The target was an ESAT-6-like protein from unclassified Oscillospiraceae.

Target sequence: MGNDRIEIDFHAAMESADALDQIAADLENALNNSYGEAMMRLSESWKGTNASFYQEKAAALMEQIQGSVNQIRSGAEEVRRTANRIHKAELLARTLAEARNY

Starting minibinder sequence: MSKISKEDLLKLLKLGLEIVSQYPGMEEAKKVFKALIEGAESSDDPDARADILKFAEALMEIVPIRGDNLDEEVKEMIEEFAKEMKKLLQ

Co-folded model of the target and the binder:
Amino acid sequence: MGNDRIEIDFHAAMESADALDQIAADLENALNNSYGEAMMRLSESWKGTNASFYQEKAAALMEQIQGSVNQIRSGAEEVRRTANRIHKAELLARTLAEARNY
Amino acid sequence: MSKISKEDLLKLLKLGLEIVSQYPGMEEAKKVFKALIEGAESSDDPDARADILKFAEALMEIVPIRGDNLDEEVKEMIEEFAKEMKKLLQ
């Protein structure tokens, strides 16, 4: 009951953090290898005064999405830190309970 | 390469703008779609239209759209956008 449940909950939390990192990696890949490349190509083919408005808005969105990538990664690290704290606390509580049971 | 009509491109871009307008955190994406619509309206260059279409495809890849709490009308608009994008990219 104690060890199996503690390790199952810990691994589930770590899997959730890994899933967040995968989401961040997929979004970063789309940002750099699809959006950024398409943004540059359109900037080269689209000329005129309207192009400067497009370039400003496209760059601003790119910065916003990079910020979202960073936030997702920070969230994954917070999940890991919290899971480690809970894991250690649960192992200590099990150890204290076992000491009482002789 | 398919030749993209201005009318078809504008319809797609306006649908994209309507889709992102359903999400409160998408103000920058709305601004990009509006800029693309202005560019598509002012340009007679077919190469620019093709690049605008490719950029609109990439733009929708970075706009996270969740299905769990979406209204059925929004889900239908997303499906229509994908269908029209495939048609124009043929």

All structures and outcomes described here were predicted by computation at the binding interface, and none was measured.

With A29L+L36V engineered into the binder, the target was predicted to find it a far looser partner than the starting design, which remained the incumbent, or best design so far. The new side chains kept the old partners, Leu29 meeting the target's Leu61 and Val36 its Tyr54. Elsewhere, the binder's Ser42 lost its hydrogen bond to target Asn50, and its Ile62 left target Ala30 and Leu31, suggesting that the helices sat differently.

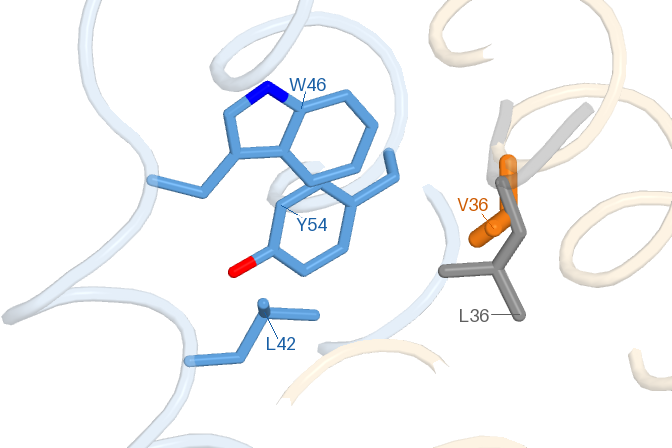
L36V beside target Leu42, Trp46 and Tyr54, with the old side chain in gray, the new one in orange and target residues in blue. In every panel, a dashed line is a polar contact in that particular model; the text follows the consensus of the predictions, so the two can differ.

The binder was next changed by A29V+V32L+E61R, and severe impairment of predicted binding followed. No reliable binding mode emerged. The binder's Ala29 and Val32 had both rested against target Leu61, where added bulk may have been hard to fit, although its Glu61, hydrogen-bonded to target Ser34, was replaced too.

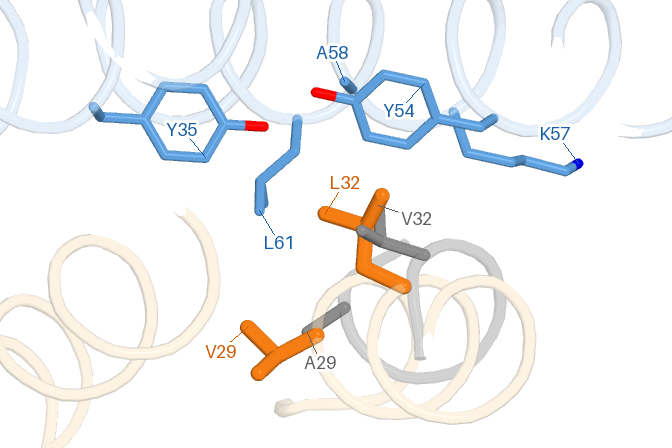
V32L and A29V with target Tyr54, Lys57 and Leu61.

The E28W+E61L variant, set against the incumbent, was a far weaker binder in the model and could not be placed with confidence. Tryptophan may have been too large for the site on target Leu61 and Gln64, while leucine could not reproduce the glutamate's hydrogen bond to target Ser34.

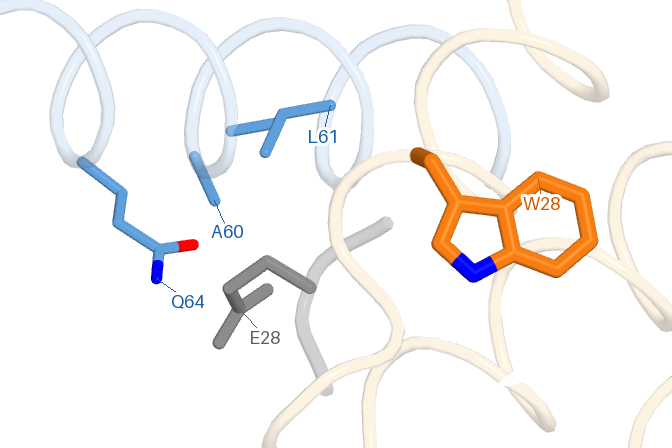
E28W overlaid on the incumbent's pose, near target Ala60, Leu61 and Gln64.

For A35L+F55K, the predicted binding verdict was strongly unfavorable, and the complex became uncertain. The binder's Phe55 had nestled among target Tyr35, Ala38, Met39, Leu42 and Tyr54, a largely nonpolar pocket where a lysine charge would probably be costly. Leucine at binder position 35 might also have crowded that same Tyr54.

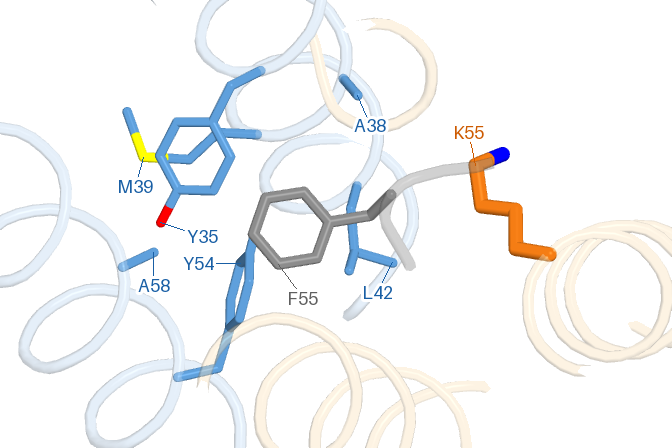
F55K overlaid on the incumbent's pose, among target Tyr35, Met39, Leu42 and Tyr54.

Binding-wise, the L36R+F55M+L59I variant was predicted to be badly impaired. It had no dependable pose. The original residues all touched the target's tyrosines: Leu36 met Tyr54, Leu59 met Tyr35, and Phe55 met both. Adding a charge and reshaping this cluster at once may have disrupted it, but no single substitution could be blamed.

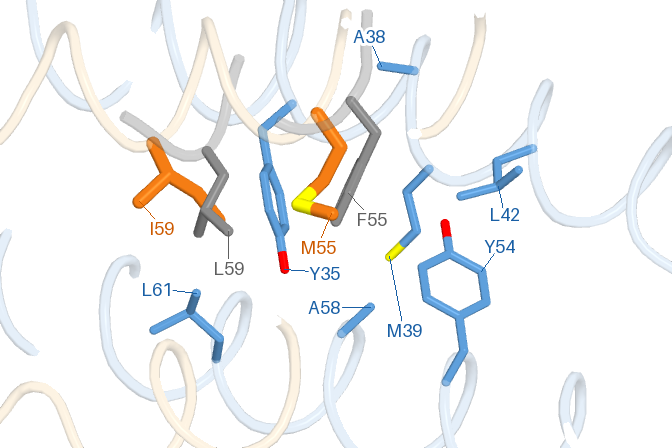
F55M and L59I overlaid on the incumbent's pose, near target Tyr35, Met39 and Tyr54.

Given K54E+F55L, the target was expected to find the binder a looser partner. Locally the changes looked sound: Glu54 turned a like-charge encounter with target Arg41 into a salt bridge, and Leu55 kept the phenylalanine's neighbors. However, the binder's Ile62 lost target Ala30, Leu31 and Leu61. The salt bridge and new contacts from binder Ile65 and Arg66 to target Asp26 and Leu27 apparently did not compensate.

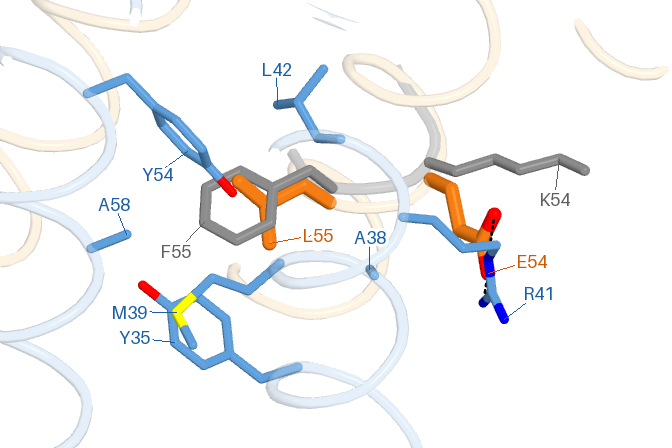
F55L and K54E with target Tyr35, Arg41, Leu42 and Tyr54.

The binder was changed by A29V alone, and what followed for computed binding was a large impairment. Swapping the alanine against target Leu61 for valine was enough to leave the pose unresolved. This suggested little room there, and showed that this substitution could by itself have accounted for the earlier A29V+V32L+E61R result.

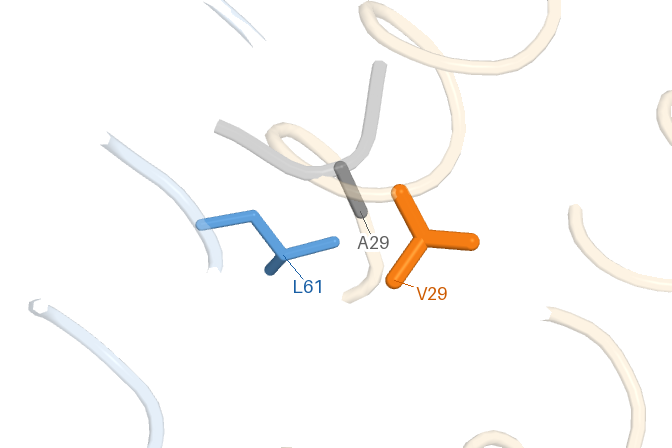
A29V next to target Leu61.

Set against the incumbent, A58K+E61R was predicted to bind much more weakly, with no trustworthy arrangement of the chains. Both original residues had faced target Ser34, Ala58 by close contact and Glu61 by a hydrogen bond. A pair of long cationic side chains may have been too much for that stretch of helix.

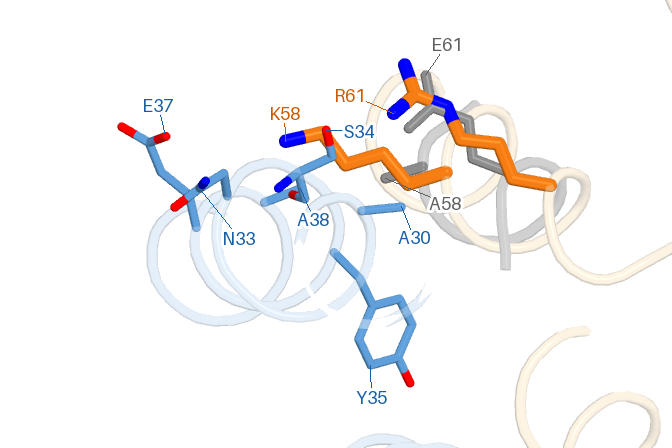
A58K and E61R overlaid on the incumbent's pose, near target Ser34, Tyr35 and Glu37.

Looking at D51L+A58K, the modelled binding verdict was heavily unfavorable. The binder again found no convincing position. Its Asp51 had lain against target Arg41 and Leu42 and hydrogen-bonded to Ser45, a polar role that leucine could not fill. A58K had also been in the previous variant, so it was an equally reasonable suspect.

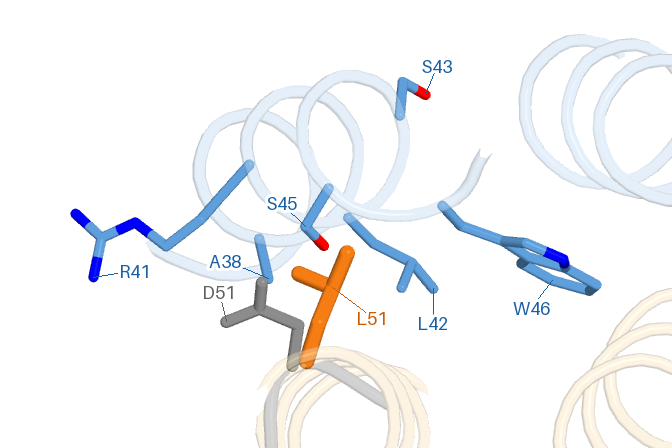
D51L overlaid on the incumbent's pose, near target Arg41, Leu42 and Ser45.

In predicted binding, G25T+G39W was greatly impaired, and its docking was indeterminate. The binder's loop residue Gly25 had made a backbone hydrogen bond to target Gln64, and its Gly39 had only grazed target Trp46. Threonine may have constrained the loop, or tryptophan may have needed more space than the glycine left.

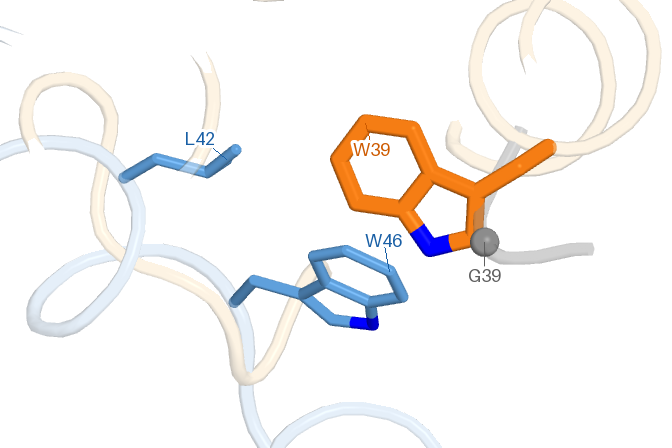
G39W overlaid on the incumbent's pose, beside target Leu42 and Trp46.

With E28L engineered in, the target was predicted to find the binder a tighter partner. Leu28 kept the glutamate's contacts with target Leu61 and Gln64 and added Ala60, probably because a moderate nonpolar side chain suited this patch better than a carboxylate. The gain came even though the binder's Ala29 eased away from target Leu61 and its Lys31 approached the like-charged target Lys57. This variant became the incumbent.

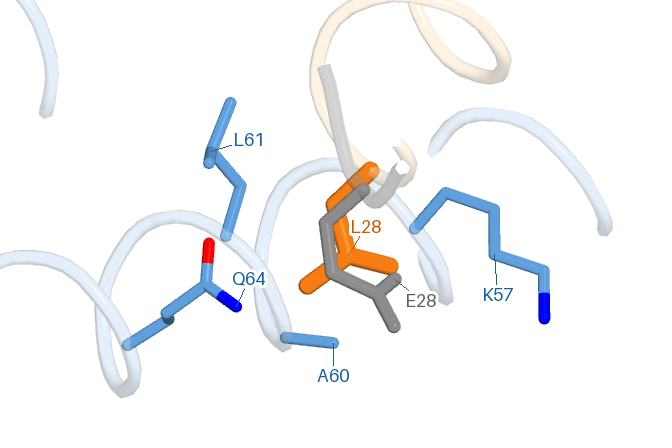
E28L with target Lys57, Ala60, Leu61 and Gln64.

The new incumbent was changed by F55Y, and predicted binding suffered severely. A single added hydroxyl left no credible complex. Held at the tip of a rigid ring, it may have had neither room nor a well-placed partner in the pocket between target Tyr35 and Tyr54.

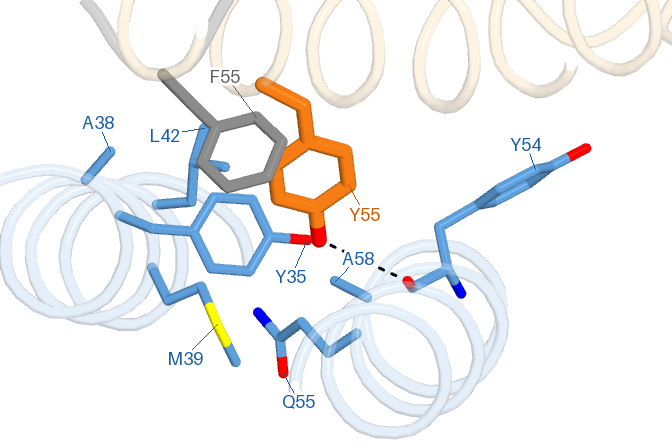
F55Y among target Tyr35, Ala38, Met39, Leu42 and Tyr54.

The L28Q+A29F+K54G variant was computed to be a weaker binder than the incumbent. Gln28 hydrogen-bonded to the backbone of target Lys57 but gave up Gln64, and Phe29 pressed against target Leu61. Gly54, like the lysine, hardly reached the target, though glycine can destabilize a helix. The binder's Ile62 also lost target Leu31. Together these changes apparently outweighed the new hydrogen bond.

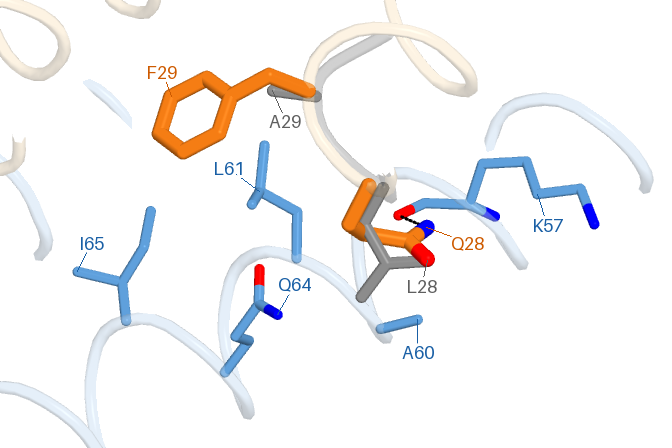
L28Q and A29F with target Lys57, Leu61 and Gln64.

For E38K+S42E, the predicted binding verdict was favorable. In the incumbent, the binder's Ser42 only brushed target Asn50, whereas the longer Glu42 lay against it and formed a hydrogen bond. Lys38 stayed as marginal to the interface as the glutamate it replaced. The contacts pointed to Glu42, but neither substitution was tested alone, and both were carried forward.

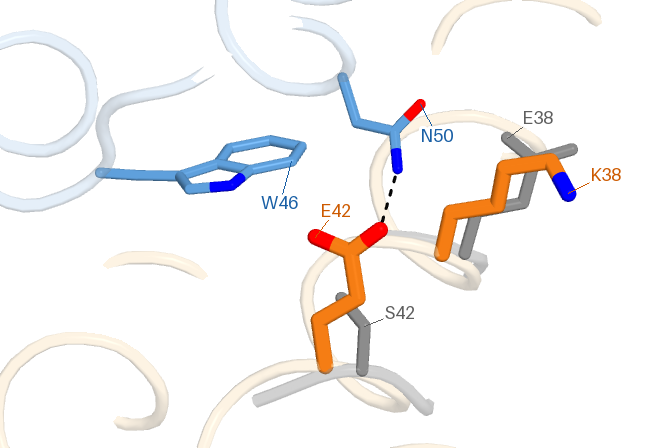
S42E and E38K near target Trp46 and Asn50.

Binding-wise, A29V+A58V+I62V was modelled as sharply impaired. This time a complex with Val29 was resolved, with the valine against target Leu61. Val58 retained target Ser34 and Tyr35, while the shorter Val62 traded target Leu31 for Ile65. The binder's Val32, Glu42 and Leu59 lost close contact with target Tyr54, Asn50 and Tyr35, respectively, as though larger residues at the alanine sites had propped the interface open.

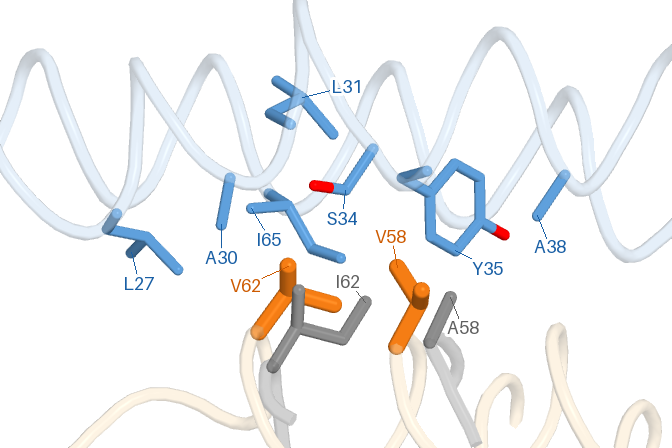
I62V and A58V with target Leu27, Leu31, Ser34, Tyr35 and Ile65.

Once L36K was introduced, the target was expected to find the binder a far looser partner. No well-defined pose remained. The binder's Leu36 had covered target Tyr54, and lysine probably brought a charge into a nonpolar contact. The earlier variants with arginine or valine here had also fared poorly, though alongside other substitutions.

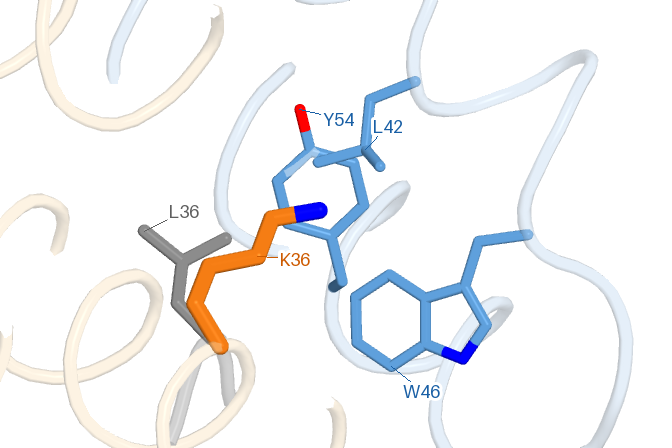
L36K overlaid on the incumbent's pose, near target Leu42, Trp46 and Tyr54.

The binder was changed by A48V+F55Q+E61K, and enhancement of predicted binding followed. Val48 settled against target Ser45 and Trp46, where alanine had made little contact. Gln55 kept the phenylalanine's neighbors and added hydrogen bonds to target Tyr54 and the backbone of Met39, so a flexible, neutral amide seemed able to satisfy itself in this pocket. Lys61 preserved the hydrogen bond to target Ser34. The binder's Glu42 also gained a hydrogen bond to target Trp46, and its Val32 touched target Leu61. The credit could not be divided, and all three substitutions entered the incumbent.

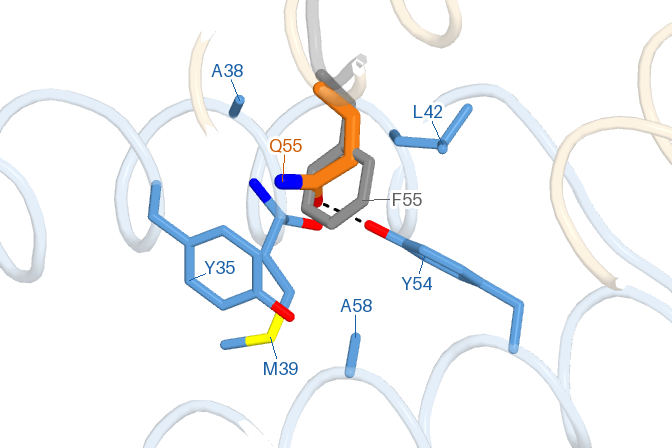
F55Q among target Tyr35, Ala38, Met39, Leu42 and Tyr54.

The A35R+E42W variant, set against that incumbent, was a much weaker binder by prediction and lacked a reliable pose. Tryptophan removed the carboxylate that had hydrogen-bonded to target Trp46 and Asn50, and arginine put bulk and charge where alanine had fitted against target Tyr54. Either could have been responsible.

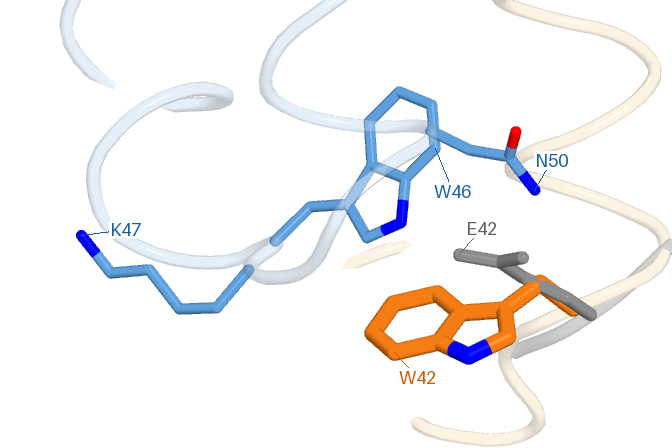
E42W overlaid on the incumbent's pose, near target Trp46, Lys47 and Asn50.

The best design overall carried E28L+E38K+S42E+A48V+F55Q+E61K. It had a confidently modelled interface and was predicted to bind far better than the starting design.

Final sequence: MSKISKEDLLKLLKLGLEIVSQYPGMELAKKVFKALIKGAEESDDPDVRADILKQAEALMKIVPIRGDNLDEEVKEMIEEFAKEMKKLLQ

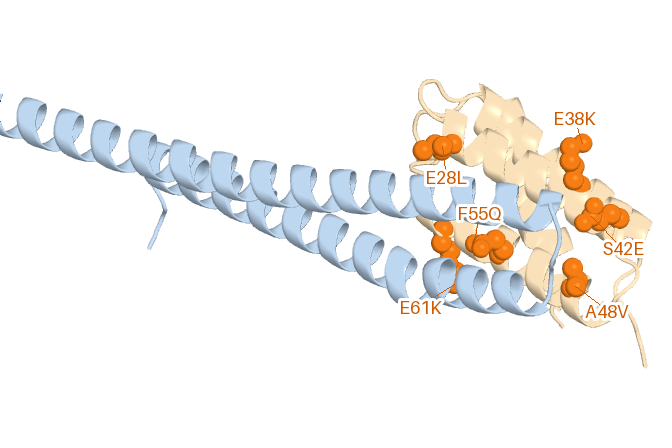
The whole final complex, with the target in pale blue, the binder in pale orange and the side chains that differ from the start as orange spheres.

The predictions favored a binder whose second and third helices covered the target's Tyr35, Leu42, Tyr54 and Leu61 with closely fitted side chains. On the second helix, that meant leucine at position 28 against target Ala60, Leu61 and Gln64, with Val32 and Leu36 over target Tyr54. On the third, it meant Ile52 against target Leu42, Leu59 against target Tyr35, and Ile62 reaching target Leu31, a contact lost in several weaker variants. Position 55 filled the central pocket with phenylalanine or, in the best design, a hydrogen-bonding glutamine.

Around this core, the predictions favored polar partners: binder Glu42 for target Trp46 and Asn50, Asp51 for target Arg41 and Ser45, and a hydrogen-bonding residue at 61 for target Ser34. Binder Val48 added nonpolar contact with target Trp46.

The clearest things to avoid, each tested alone, were valine at binder position 29, lysine at 36 and tyrosine at 55. Every variant that enlarged the binder's Ala29, Ala35 or Ala58, or introduced tryptophan, also fared worse, though nearly all carried other substitutions. A new salt bridge or hydrogen bond did not improve predicted binding in the variants that also lost nonpolar contacts elsewhere.